Biochemist: Which surface of the target does the binder cover?

Structural biologist: A patch of helices and loops mixing hydrophobic and charged side chains, on a bacterial DUF4326 domain-containing protein. The binder is an antibody Fv that relies mostly on its VH loops. All structures and outcomes here come from computation, not measurement.

Biochemist: The target sequence is: MPKRVQLKRTKGWKKPPECVVVARPTVFGNPWSLKDATASGLFTPEGAAEICVNEFRAWLTRDQSLPICRESEILVRLKSRRDELLKHLPELKGRDLACWCPEGSPCHADVLLEMANRE

The starting design, numbered sequentially along each chain, is: VH: QVQLVQSGAEVKKPGASVKLSCKASGFTFTSFPISWVRQAPGQGLEWMGEIIVHKGTTNYAQKFQGRVTITADTSTSTAYMELSSLRSEDTAVYYCARVYASLGPDGGLLLSRYLDSWGQGTLVTVSS VL: DIQMTQSPSSLSASVGDKVTITCHASQGISGRLAWYQQKPGKAPKPLIYAASILQSGVPSRFSGGGSGADYTLTISSLQPEDFATYYCQQSYSGSWTFGQGTKVEIK

Computed backbone of the complex, before any changes:
């Protein structure tokens, strides 16, 4: 069963060799940043993380009819980034995925695990 | 599953107060604000205010300022709304709802807030 | 407070019709708009957030658009379960407001 692996900066820690990093700046990184959600003061870090993961899930699971945003440059970047991510998604099948998110916290890697290993 | 379960219907006389409860489950109660919204019979939705649960701070619609008090008890995962000096026009269904948000990507702005999960509503009738 | 005015207040339509509801804000709200559907005796449910993004589980026949002060909700082919009252809501200010609602009825 492929699983999440938490990246660590502690001395001596090494990423397992078969594990794929899905954190920024890789193509698999979540475009939605925890910083903005927590800056509002409305949500805890855990709540902000859930919101960011929900945005990531919605972005990847929508069909070709993404909602039209007023910011056309943002839409072009998001569509291009989504297409590139989906092109590489099969590379994640059966692989453990590494990210910085604490164990038990909402993480976009969970979305990637689900999507890559379906079917 | 996110769920908000509200207290039962109330009948009150003008001048009284009412305190409604909203018990949350399926999410970390402290992590999201809770809003209260009311709807008079045959009328539209009216936002009353919110509580930022982890801070205990509140924001109230101007119309209800001075009459509404929204509180939360984190030990029971329950939000409360108290409305004082009731009048017949306060007859309505009162909803609690969880505040959720959307964000712009790549360090973008908080794009919008909305109410993603609603309680079943509580009818408050004010009659002489 | 930012006033939200929906048009029309009600409409009659047949299954299969295209339905468009508009929401006008008293000032620009920069896309900070949500749409809700409410059926009689039920709590509202969210349909669209950030003006144009569909909530999970909402059928693709629903779409949202607009910018500045003017926004639309469109149902491309009305289904029997879509007969309901629809509300817009702004979150641009700290004091949220809803539109007065649009009732969609069977013709």
């Amino acid at each position: 069963m492929p699983k999440r692996v938490q990246l660590k900066r502690t001395k001596g820690w090494k990423k397992p060799p078969e594990c794929v990093v899905v954190a920024r700046p890789t193509v698999f990184g979540n475009p939605w940043s925890l910083k903005d959600a927590t800056a509002s003061g409305l949500f805890t870090p855990e709540g902000a993380a859930e919101i960011c993961v929900n945005e990531f899930r919605a972005w990847l699971t929508r069909d070709q009819s993404l909602p039209i945003c007023r910011e056309s440059e943002i839409l072009v970047r998001l569509k291009s980034r989504r297409d590139e991510l989906l092109k590489h998604l099969p590379e994640l099948k059966g692989r453990d995925l590494a990210c910085w998110c604490p164990e038990g916290s909402p993480c976009h890697a969970d979305v990637l695990l689900e999507m890559a290993n379906r079917e | 599953q996110v769920q908000l379960v509200q207290s039962g219907a109330e009948v009150k006389k003008p001048g009284a107060s009412v305190k409604l409860s909203c018990k949350a489950s399926g999410f970390t109660f402290t992590s999201f604000p809770i809003s209260w919204v009311r709807q008079a019979p045959g009328q539209g939705l009216e936002w009353m205010g919110e509580i930022i649960v982890h801070k205990g701070t509140t924001n109230y619609a101007q119309k209800f300022q001075g009459r509404v008090t929204i509180t939360a008890d984190t030990s029971t995962s329950t939000a409360y709304m108290e409305l004082s000096s009731l009048r017949s026009e306060d007859t309505a269904v009162y909803y609690c709802a969880r505040v959720y948000a959307s964000l712009g990507p790549d360090g973008g702005l908080l794009l919008s807030r909305y109410l993603d999960s609603w309680g079943q509503g509580t009818l408050v009738t004010v009659s002489s | 407070d930012i006033q939200m005015t929906q048009s029309p207040s009600s409409l009659s339509a047949s299954v299969g019709d295209k339905v468009t509801i508009t929401c006008h804000a008293s000032q620009g709200i920069s896309g900070r708009l949500a749409w809700y559907q409410q059926k009689p005796g039920k709590a509202p449910k969210p349909l669209i957030y950030a003006a144009s993004i569909l909530q999970s589980g909402v059928p693709s026949r629903f779409s949202g658009g607009g910018s500045g002060a003017d926004y639309t909700l469109t149902i491309s082919s009305l289904q029997p379960e879509d007969f309901a009252t629809y509300y817009c809501q702004q979150s641009y200010s700290g004091s949220w407001t809803f539109g007065q609602g649009t009732k969609v009825e069977i013709k």

How does a variant with VH S31L and R98N bind compared with that design?

Structural biologist: It is predicted to bind far more weakly. S31, in CDR-H1, hydrogen-bonds to target T44, and R98, in CDR-H3, forms a salt bridge with target E50. Leucine has no hydroxyl and asparagine no charge, so either could be costly. The variant cannot be placed reliably, and the starting design remains the incumbent.

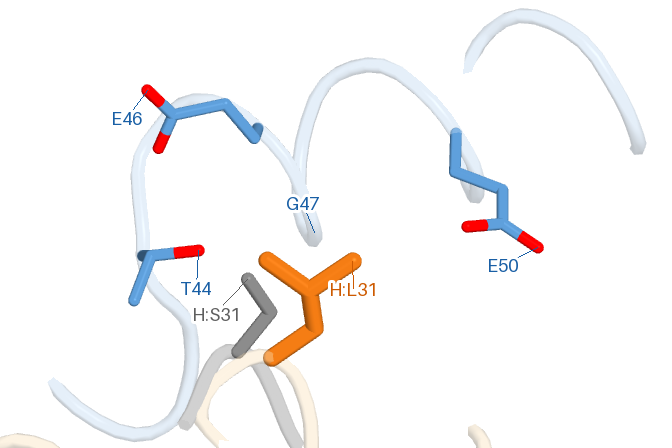
VH S31L near target T44, E46, G47 and E50, with the old side chain gray, the new one orange and the target blue. Dashes in these pictures mark polar contacts in a single prediction; the text follows the consensus of the predictions, so the two can differ.

Biochemist: Would you anticipate weaker binding with VH G108H?

Structural biologist: No, better binding is predicted, and this becomes the incumbent. The CDR-H3 glycine makes a backbone hydrogen bond to target D36; histidine instead rests against target I74. VH L103 and P105 gain contact with target W32 and L66, while VH D106 trades its salt bridge with target R81 for a hydrogen bond to the target S33 backbone. The added packing plausibly outweighs the losses.

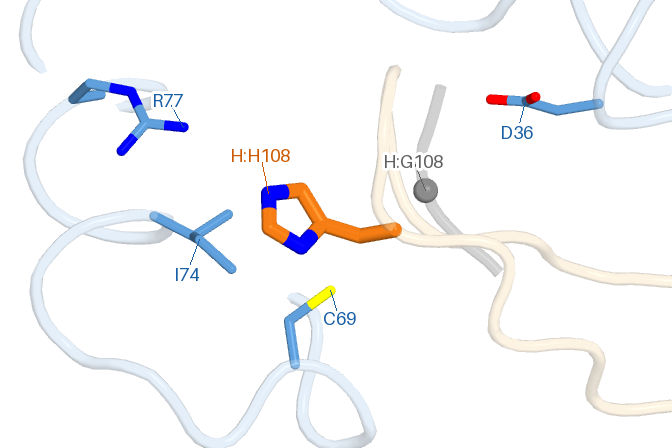
VH G108H with target D36, C69, I74 and R77.

Biochemist: What is the impact of VH P33D?

Structural biologist: Strongly negative, by prediction, so it is dropped. This CDR-H1 proline lies against target L42 and F43. No dependable complex emerges with aspartate, whose charge probably suits those hydrophobic neighbours poorly.

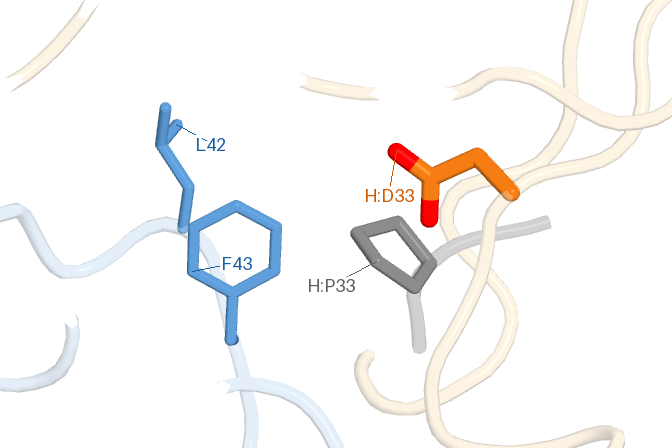
VH P33D with target L42 and F43.

Biochemist: How do VL S52T and I53L together compare with the incumbent?

Structural biologist: The modelled binding is about the same, and the incumbent stays. Both CDR-L2 positions touch target P67 before and after. Position 53 loses target Q64, VH P105 loses target P31, and VL A50 gains target I68. This edge seems to tolerate conservative changes.

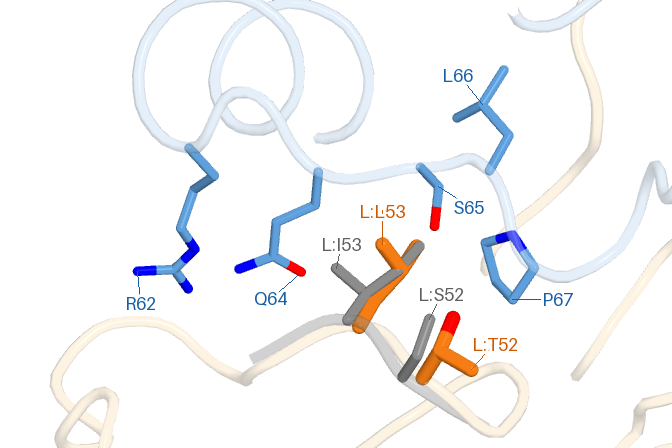
VL S52T and I53L with target R62, Q64, S65, L66 and P67.

Biochemist: Should we expect VH P33M to bind less well?

Structural biologist: Yes, much weaker binding is expected, with no trustworthy placement, so it is discarded. Methionine is hydrophobic, yet fares as badly as aspartate. I infer that the spot beside target L42 and F43 needs proline's compact shape or its hold on the backbone.

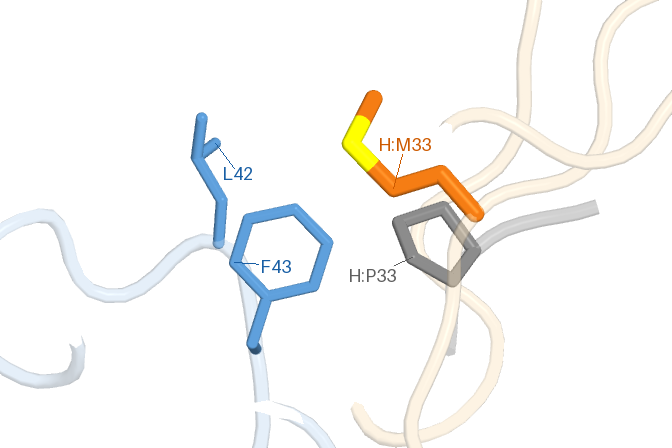
VH P33M with target L42 and F43.

Biochemist: What effect does VL A50V have?

Structural biologist: A negligible one on predicted binding, and it is not kept. The CDR-L2 alanine only grazes target P67, whereas valine reaches target I68. But VH L103 loses target W32 and VH D106 loses its hydrogen bonds to target S33, perhaps cancelling the gain.

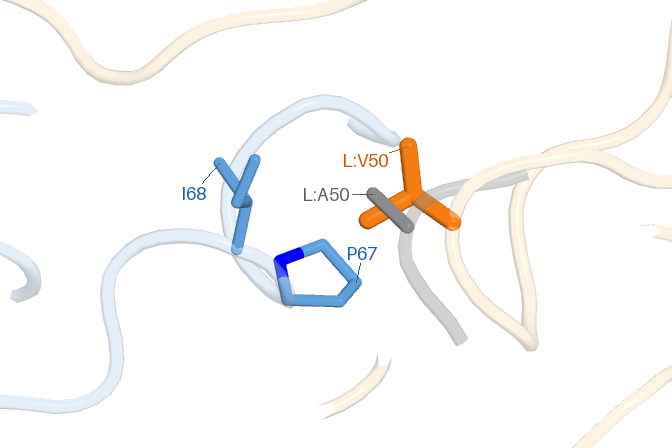
VL A50V with target P67 and I68.

Biochemist: Describe the binding of VH A101P against the incumbent.

Structural biologist: It is computed to be far weaker, so alanine stays. This CDR-H3 residue touches target F43, and proline adds target I51. However, VH Y100 shifts a hydrogen bond from target E50 to N54, and VH L103 loses target W32, although VH D106 regains target R81. The larger, more constrained residue may unsettle the loop.

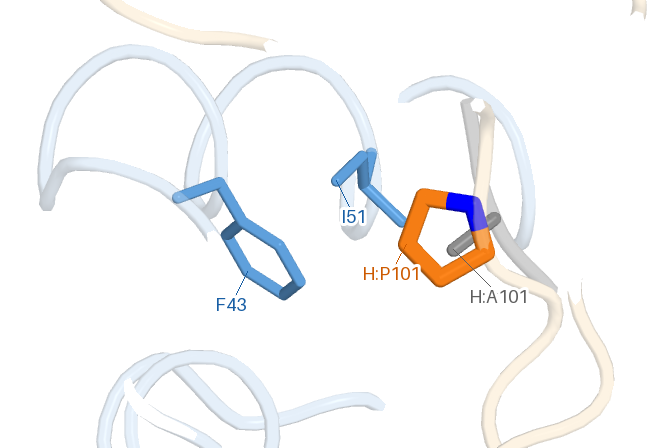
VH A101P with target F43 and I51.

Biochemist: Would VH F32I be expected to weaken binding?

Structural biologist: Yes, the prediction is much weaker, and we keep phenylalanine. Its ring, in CDR-H1, nestles among target F43, G47, E50 and I51. Isoleucine yields no reliable complex, probably because a smaller, branched side chain cannot fill that space.

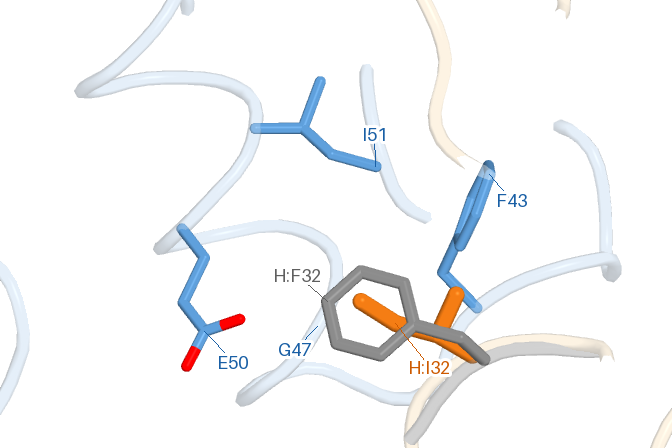
VH F32I with target F43, G47, E50 and I51.

Biochemist: How would you describe the impact of VH T30H?

Structural biologist: Negligible, according to the prediction, so the incumbent stands. Threonine and histidine alike only brush target T44, suggesting that this CDR-H1 position is peripheral.

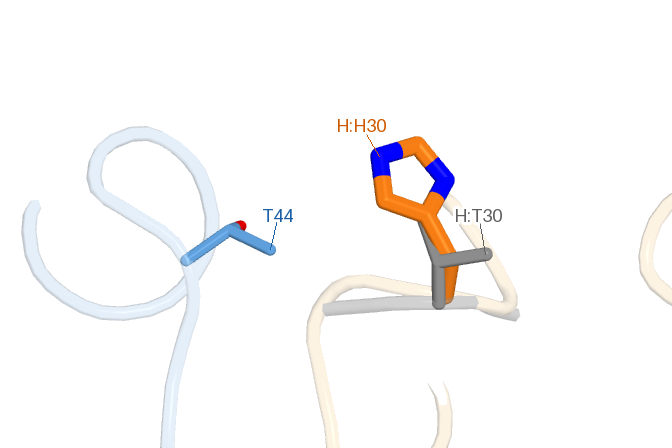
VH T30H with target T44.

Biochemist: How does the variant with VH F32V and Y114R compare?

Structural biologist: It is predicted to bind far more weakly and is set aside. Of the ring's partners, valine retains only target F43. In CDR-H3, Y114 skims target N54, while arginine finds no lasting partner. VH S31 also loses a hydrogen bond and packing with target T44. The changes are not separated, but the result agrees with F32I in suggesting a need for the ring.

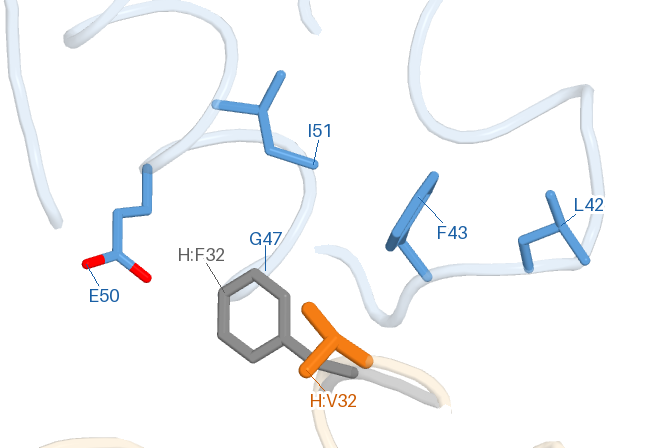
VH F32V with target L42, F43, G47, E50 and I51.

Biochemist: Would you anticipate poorer binding from VH A101I with L111E?

Structural biologist: Yes, far poorer in the model, and neither is kept. Isoleucine adds target I51 to F43, as proline does. L111, also in CDR-H3, lightly touches target S40, L42 and F43; glutamate keeps only a faint contact with S40. VH S31 loses its backbone bond to target T44, and VH K55 leaves target G41. Crowding at 101, charge near the hydrophobic patch, or both could be responsible.

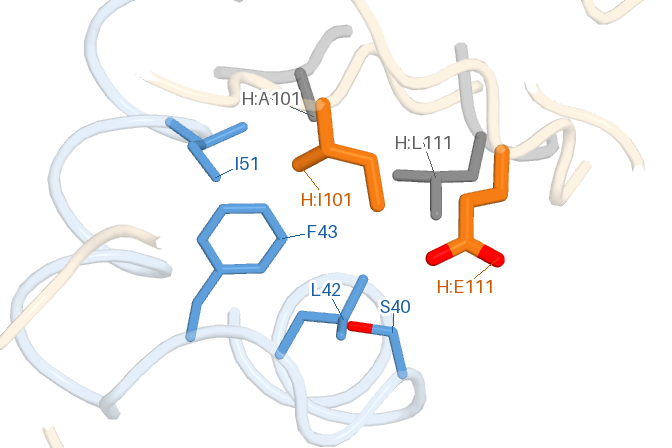
VH A101I and L111E with target S40, L42, F43 and I51.

Biochemist: What is the impact of VL Y49E?

Structural biologist: Negligible for predicted binding, so the incumbent holds. This framework tyrosine makes only glancing contact with target N54, A58 and R62. Glutamate sits near the like-charged target E55, and VH L103 and P105 lose target W32 and L66. The contacts do not explain why this costs so little.

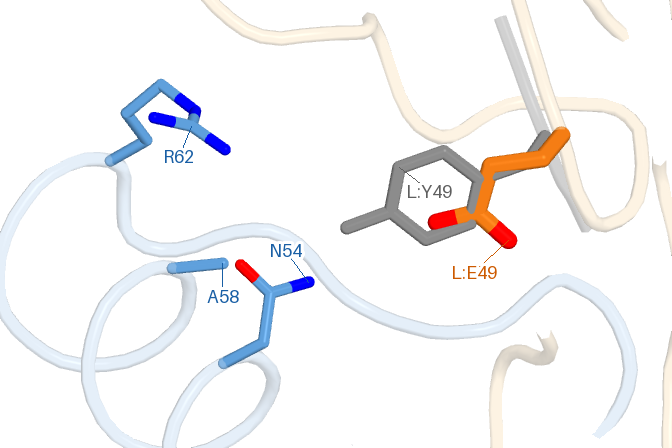
VL Y49E with target N54, A58 and R62.

Biochemist: How does VH L110Y bind relative to the incumbent?

Structural biologist: More tightly, by prediction, and it becomes the incumbent, with H108 retained. The CDR-H3 leucine lies against target I68, whereas tyrosine only brushes target P67 and I68. VH L103 loses target W32, VH P105 loses target L66, and VH G107 loses a backbone bond to target D36. These contacts do not account for the improvement.

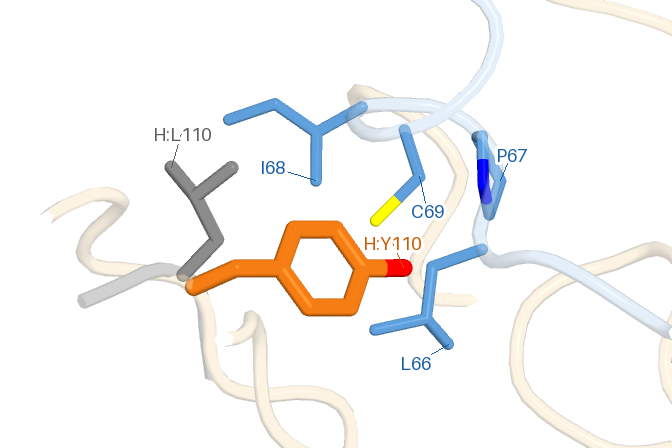
VH L110Y with target L66, P67, I68 and C69.

Biochemist: Should we expect VH Y100T with P105G to bind less well?

Structural biologist: No, better binding is expected, and both CDR-H3 changes are kept. Y100 hydrogen-bonds to target E50 and contacts I51 and N54; threonine just grazes F43 and I51. P105 rests against target P31, W32, C69 and L78; glycine only skims P31 and W32. Meanwhile, VH L103 regains target W32. VH D106 gives up its salt bridge to target R24 and its bonds to S33, gaining a salt bridge with R77 and contact with L78. Smaller residues may let the loop settle differently, but neither change can be credited alone.

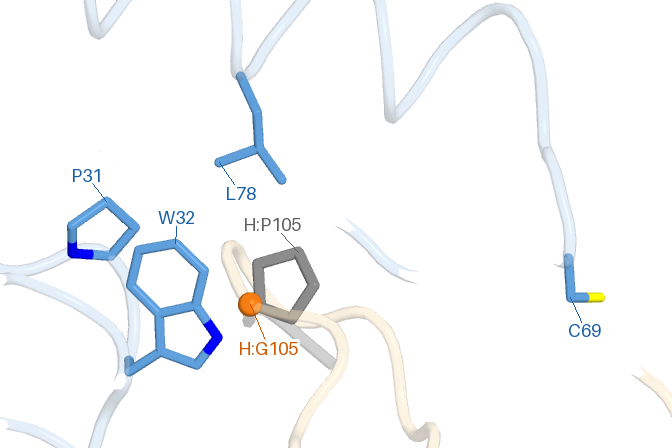
VH P105G with target P31, W32, C69 and L78.

Biochemist: Which design is best overall?

Structural biologist: That one, carrying VH Y100T, P105G, G108H and L110Y. Its predicted binding is far better than the starting design's, and its interface is modelled with confidence.

Its sequence is: VH: QVQLVQSGAEVKKPGASVKLSCKASGFTFTSFPISWVRQAPGQGLEWMGEIIVHKGTTNYAQKFQGRVTITADTSTSTAYMELSSLRSEDTAVYYCARVTASLGGDGHLYLSRYLDSWGQGTLVTVSS VL: DIQMTQSPSSLSASVGDKVTITCHASQGISGRLAWYQQKPGKAPKPLIYAASILQSGVPSRFSGGGSGADYTLTISSLQPEDFATYYCQQSYSGSWTFGQGTKVEIK

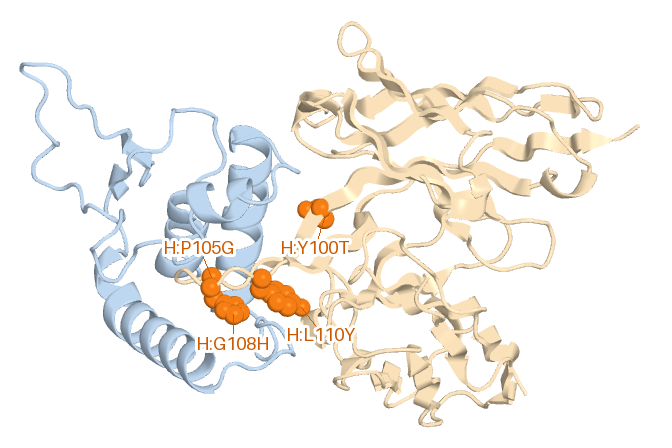
The whole final complex, with the target pale blue, the binder pale orange and side chains that differ from the start as orange spheres.

Biochemist: So what does this target want from a binder?

Structural biologist: The predictions favor a close fit around target L42, F43 and I51, with an aromatic ring at VH 32, proline at VH 33 and probably a small residue at VH 101. They also favor keeping VH S31 for hydrogen bonding to target T44 and VH R98 for pairing with target E50, though those were only changed together.

Further along CDR-H3, the favored design sets L103 against target W32, A37 and I51, and the acidic D106 by target R77 and R81. H108 meets target I74, and Y110 ends up against target P67 and C69. Threonine at VH 100 and glycine at VH 105 are favored as a pair.

The predictions argue against smaller aliphatic residues at VH 32, charge or a long side chain at VH 33, and extra bulk at VH 101, even when it adds contact. The changes tried at VH 30 and VL 49, 50, 52 and 53 make little predicted difference.